# Pairing a minibinder with a strand of an oxidoreductase dimerisation domain

A histidine interrupts a largely nonpolar strand in the target, a pyridine nucleotide-disulphide oxidoreductase dimerisation domain-containing protein from Actinomycetota. A 67-residue minibinder pairs its second strand with this one and lays its second helix alongside. All structures and binding effects described here are predicted by computation, not measured.

Target sequence: MLVSTHYYSDVAYGWALEDTTSFCKLLADRSTRTLVGAHIIGPHASSLIQQLIQGIRYDRTIDEMATGQYYIHPALGEVIENALLGFGAA

Starting design: RIREEDYPPAQREFLRLAEEAAPKGLPVVVPAGDGFHLASYTPARRPSPEVIRRVIEELRRDLERLQ

This is the structural model for those sequences.
Amino acid sequence: MLVSTHYYSDVAYGWALEDTTSFCKLLADRSTRTLVGAHIIGPHASSLIQQLIQGIRYDRTIDEMATGQYYIHPALGEVIENALLGFGAA
Amino acid sequence: RIREEDYPPAQREFLRLAEEAAPKGLPVVVPAGDGFHLASYTPARRPSPEVIRRVIEELRRDLERLQ
Repeated sequence: MLVSTHYYSDVAYGWALEDTTSFCKLLADRSTRTLVGAHIIGPHASSLIQQLIQGIRYDRTIDEMATGQYYIHPALGEVIENALLGFGAA
Repeated sequence: RIREEDYPPAQREFLRLAEEAAPKGLPVVVPAGDGFHLASYTPARRPSPEVIRRVIEELRRDLERLQ
């Protein structure tokens, strides 16, 4: 099982908010590279987790979710992008 | 303004709901203040019971660290 955690403060928007505790933790199956769990704690977590629910619904891998769409900069959505990239390349 | 966080009641409810929802493959969202949310999703189609247990244990550790 792969685990990746990114804090809101690790992206420009979250850093500007001075948020030091909010985070996204993702868990993925090593062999299939699909998400098996997601925890988002912080502002807008319900909106942020929605994109992961959609990716899972359409059977996207963590790699497809990370690079298959454009993430707006600066925005909290980059926390999700960086958490997905944090699993490393296949 | 400095974010005021009231985690303990929301954390307890969130963990309880996450443990109930994970085997069902349902997402959980619990509000914890001004726009602050606790959100969790464990898809039922993919995870084994062992994976579900591991996912919930990671959440429990994170919540304990925030206290």

Each candidate is made from, and compared with, the best design so far. Residues belong to the binder unless identified as the target's.

## Candidate 1

Ala39Glu changes a second-strand residue lying against target Ala45 and Ile49. It comes with Pro47Leu, at a loop position without lasting contact, and Val55Thr, where the second helix meets target Val36, Gly37 and His39. The candidate is predicted to bind worse. No reliable complex emerges, perhaps because glutamate brings charge into a nonpolar patch.

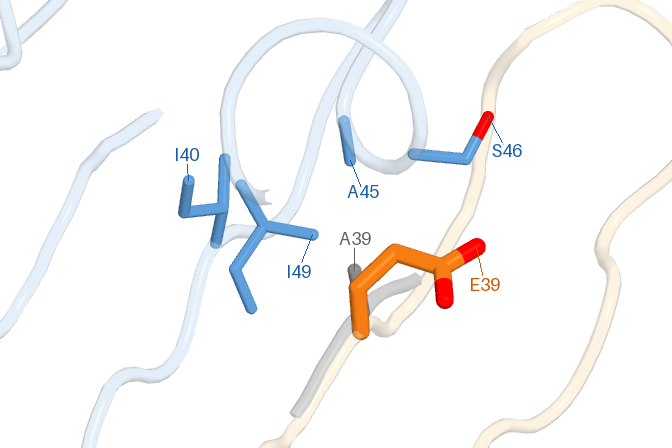
Ala39Glu, with the old side chain gray, the new one orange, and target Ile40, Ala45, Ser46 and Ile49 blue. Dashes in these pictures mark polar contacts in a single prediction; the text follows the consensus of the predictions, so the two can differ.

## Candidate 2

Leu66Lys replaces a second-helix leucine that covers target Phe23 and Ile41. This substitution alone underperforms in silico. The binder can no longer be placed with confidence, and a charged lysine probably suits these hydrophobic partners poorly.

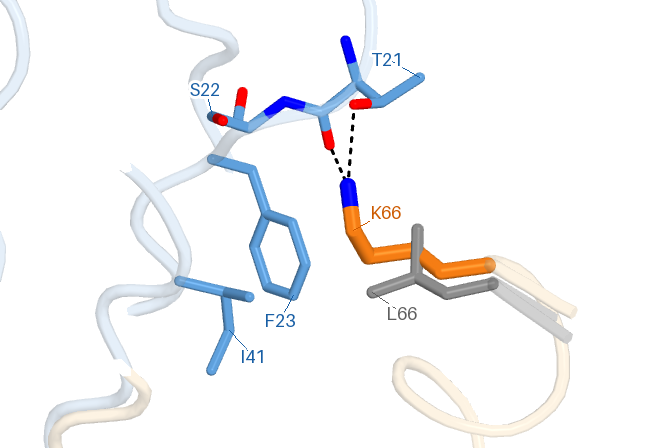
Leu66Lys beside target Phe23 and Ile41.

## Candidate 3

His37Leu and Tyr41Phe alter the second strand, where histidine hydrogen-bonds to target Ser46 and tyrosine rests on target Ile49, Ile53 and Ile56. Arg54Met changes a helix residue touching target Met1. Predicted binding is about the same, and nothing is kept. Leu37 loses the Ser46 bond, while Phe41 and Met54 retain their partners, suggesting that the tyrosine hydroxyl is dispensable.

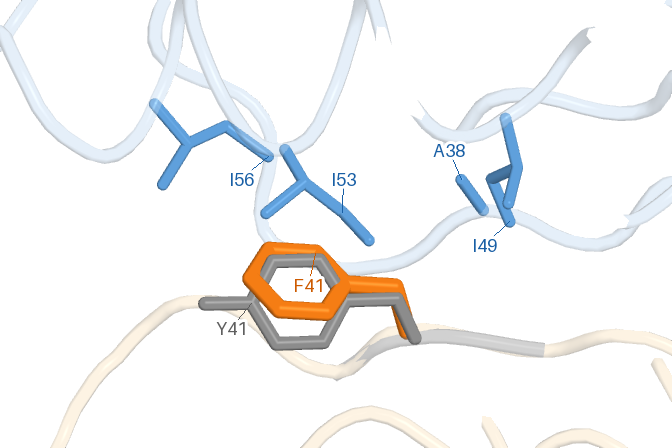
Tyr41Phe among target Ala38, Ile49, Ile53 and Ile56.

## Candidate 4

Pro47Val replaces the loop proline, which has no steady partner on the target. The result is expected to be a stronger binder and becomes the best design so far. Val47 reaches target Val36, and this added hydrophobic packing plausibly outweighs Val51 losing touch with target Met1.

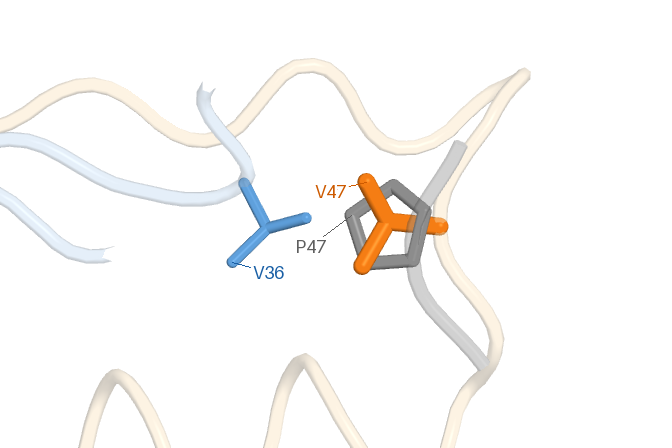
Pro47Val beside target Val36.

## Candidate 5

Ala39Gly removes the methyl group facing target Ala45 and Ile49, and Arg46His changes a loop residue that grazes target Asp59. Together they underperform in silico. Gly39 keeps its backbone pairing but loses the packing, and His46 finds no lasting partner. An unfilled space and a more flexible strand may be responsible.

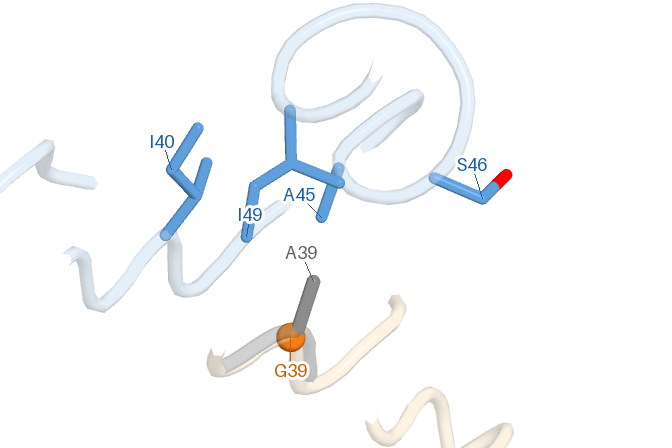
Ala39Gly near target Ile40, Ala45 and Ile49.

## Candidate 6

Arg1Lys and Leu63Phe affect terminal and helix residues that only brush the target, while Val47Asn changes the loop contact with target Val36. The candidate performs comparably in silico and is not adopted. Asn47 still lies against that valine and hydrogen-bonds to its backbone, which may compensate for its greater polarity.

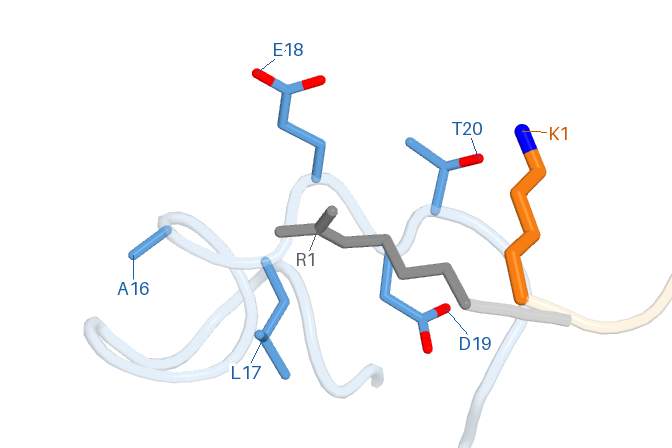
Arg1Lys near target Leu17, Glu18 and Thr20.

## Candidate 7

Pro27Ile alters a loop contact with target Ile53, Leu38Asn a strand contact with target Ile41, and Glu58Asp a salt bridge from the helix to target Lys25. Binding is predicted to be far worse, with no dependable arrangement of the chains. Lost hydrophobic cover or the acid's shorter reach could contribute, but neither is isolated.

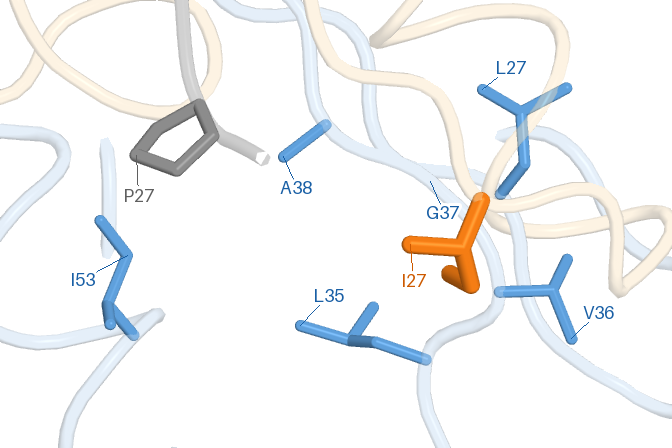
Pro27Ile, laid onto the earlier design's pose, near target Leu35, Val36 and Ile53.

## Candidate 8

His37Asn and Ala39Phe change the strand where it faces target Ala45, Ser46 and Ile49, and Arg54Val changes the helix beside target Met1. A weaker binder is expected. Asn37 retains only backbone pairing, and Val54 still touches Met1. Phe39 extends to target Ser46 and Ile53, from which Val29 and Pro27 withdraw, so the ring may crowd its neighbours.

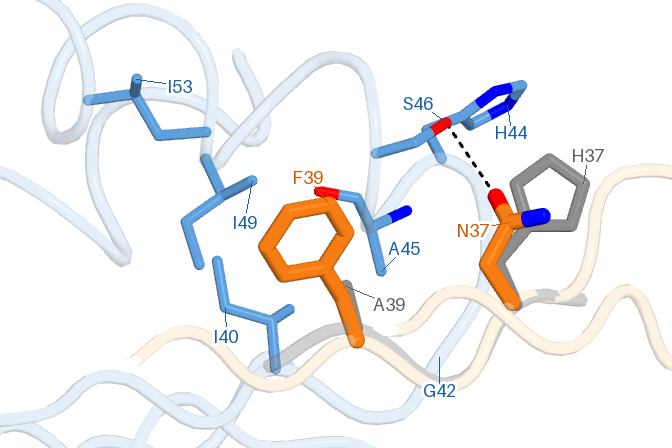
Ala39Phe and His37Asn with target Gly42, Ala45, Ser46, Ile49 and Ile53.

## Candidate 9

Glu19Arg reverses a first-helix charge that makes no steady target contact, and Val51Thr adds a hydroxyl where the second helix touches target Val36. The pair outperforms by a wide margin in silico, and both are carried forward. Neither position changes partners, although Tyr41 gains packing against target Ile49. The contacts do not explain so large a gain.

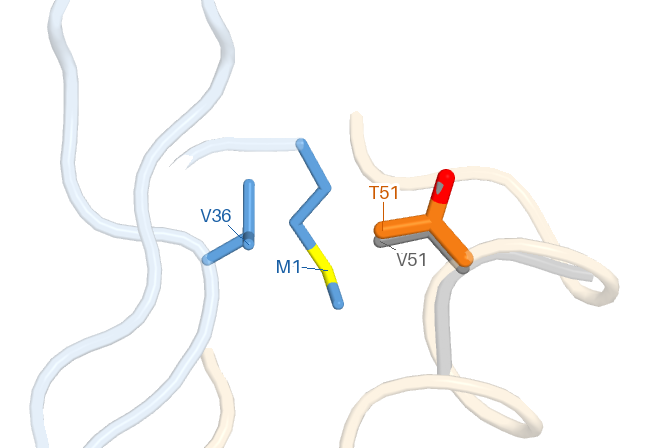
Val51Thr beside target Met1 and Val36.

## Candidate 10

Val55His, Leu59Ile and Asp62Glu run along the second helix, where the valine and leucine meet target His39 and the aspartate pairs with target Lys25. This candidate is predicted to bind much worse. Ile59 and Glu62 keep their partners, but His55 hydrogen-bonds to target Ala38 and His39, while Ser40 loses its bond to the latter. The bulkier, polar ring may disturb the neighbouring strand.

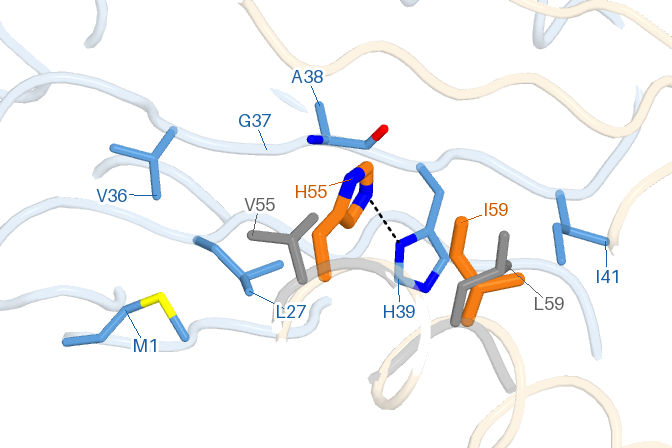
Val55His and Leu59Ile with target Leu27, Gly37, Ala38 and His39.

## Candidate 11

Arg61Glu reverses a second-helix charge with no persistent target contact. Computed binding is essentially unchanged, and the substitution is set aside. Glu61 also stays clear of the target, which probably explains the indifference.

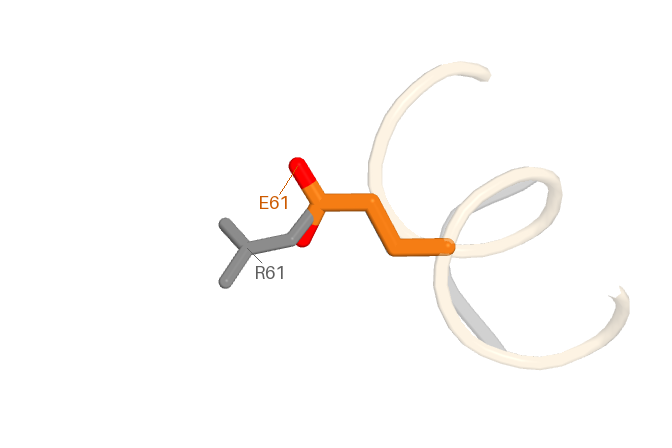
Arg61Glu, with no target residue close enough to draw.

## Candidate 12

Leu38Val shortens the strand residue on target Ile41, and Glu58Trp replaces the helix acid that meets target Lys25 and Leu27. The design is expected to be a far weaker binder and yields no trustworthy complex. Tryptophan cannot form the salt bridge, and valine may fall short of its partner.

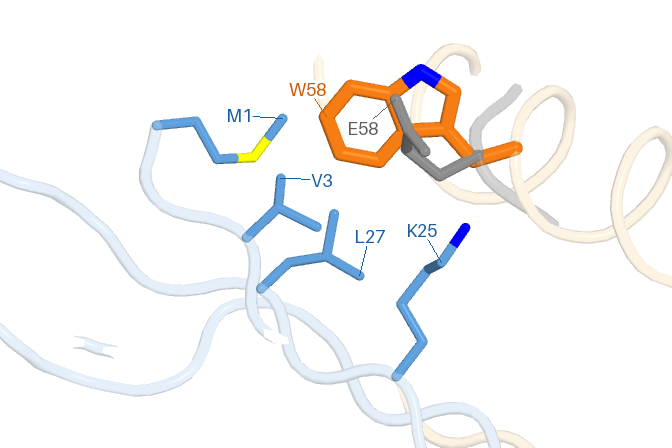
Glu58Trp near target Met1, Val3, Lys25 and Leu27.

## Candidate 13

Leu38Ile and Glu58Leu change the same contacts with target Ile41, Lys25 and Leu27. In silico the pair underperforms severely, and its placement is uncertain. Because isoleucine preserves size and hydrophobicity, suspicion falls on the lost charge, though altered branching at position 38 could also matter.

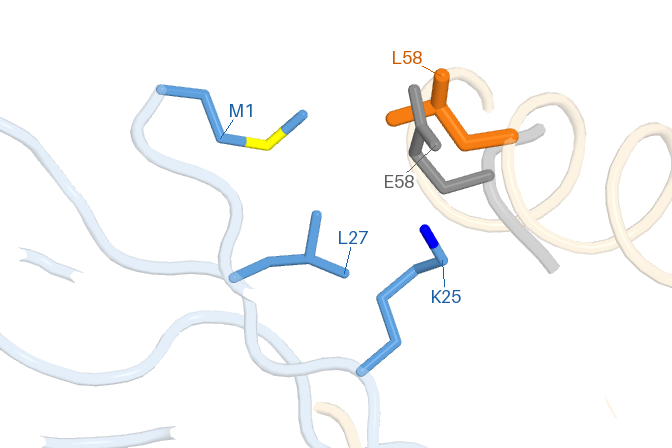
Glu58Leu near target Met1, Lys25 and Leu27.

## Candidate 14

Val55Ile enlarges the helix residue against target Leu27, Val36 and Gly37, and Asp62Phe replaces the acid beside target Phe23 and Lys25. Much worse binding is predicted. Ile55 retains its contacts, whereas Phe62 keeps the packing but forfeits the salt bridge. That loss is a likely cause, possibly alongside crowding at position 55.

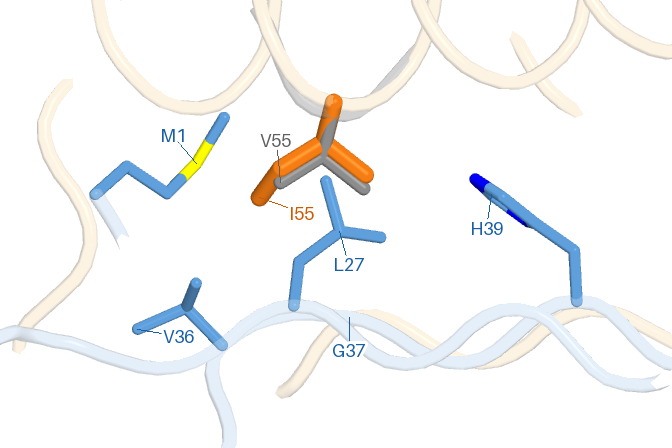
Val55Ile with target Leu27, Val36, Gly37 and His39.

## Candidate 15

Arg54His, Leu59Phe and Leu66Met alter helix contacts with target Met1, His39, and the Phe23 and Ile41 pair, respectively. The combination greatly underperforms in silico. His54 only skims Met1, Phe59 spreads onto target Gly37 and Ala38, and Met66 leaves Phe23. Val55 also loses target Leu27, suggesting a less well seated helix.

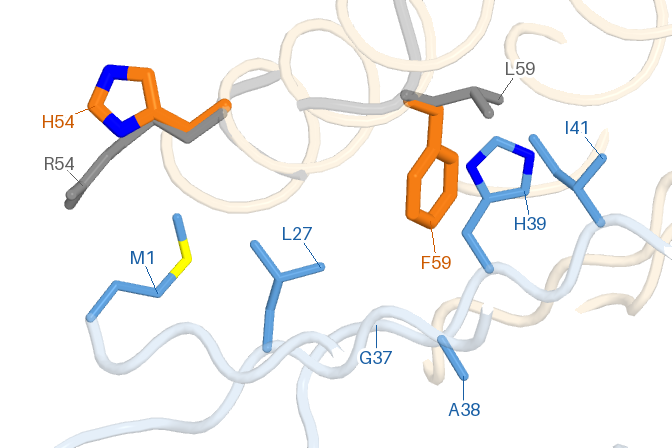
Leu59Phe and Arg54His with target Met1, Gly37, Ala38 and His39.

## Candidate 16

His37Gln changes the strand residue against target Ala45 and Ser46. Pro31Asp, in the first strand, and Arg61Glu affect positions without stable contacts. The candidate is predicted to bind better, and all three are kept. Gln37 preserves the strand pairing and the Ser46 bond, and adds hydrogen bonds to the target backbone at Ala45 and Ser46. Its flexible amide plausibly explains the gain, since Arg61Glu alone is neutral, but Asp31 may help indirectly.

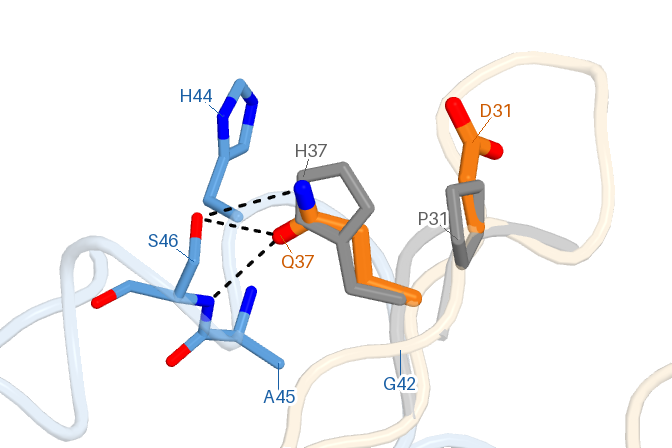
His37Gln and Pro31Asp with target Gly42, His44, Ala45 and Ser46.

## What the target asks of a binder

Candidate 16 is the best design overall. It carries Glu19Arg, Pro31Asp, His37Gln, Pro47Val, Val51Thr and Arg61Glu, and is predicted to bind far better than the starting design, through a confidently modelled interface.

Final design: RIREEDYPPAQREFLRLAREAAPKGLPVVVDAGDGFQLASYTPARRVSPETIRRVIEELREDLERLQ

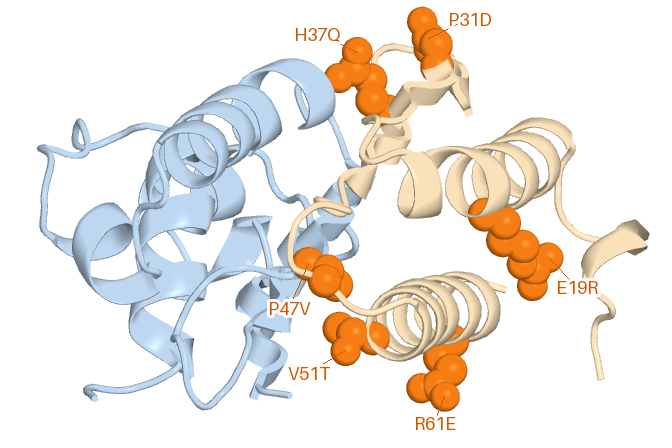
The final complex, with the target pale blue, the binder pale orange, and side chains that differ from the start as orange spheres.

The predictions favor a strand whose residues 37, 39 and 41 pair with the backbone of target Gly42, Ile40 and Ala38. They prefer a hydrogen-bonding glutamine at 37 and a small alanine at 39, and accept tyrosine or phenylalanine at 41 against the target's isoleucines. Beside target Val36, valine or asparagine serves at 47, while threonine at 51 is supported only together with Arg19.

The favored helix sets Val55 and Leu59 around target His39 and offers Glu58 and Asp62 to target Lys25. Leu66 covers target Phe23 and, with the strand's Leu38, target Ile41. The clearest thing to avoid is lysine at 66. Combined substitutions also argue against replacing Leu38 or either acid, enlarging residues 55 or 59, and putting charge, bulk or glycine at 39.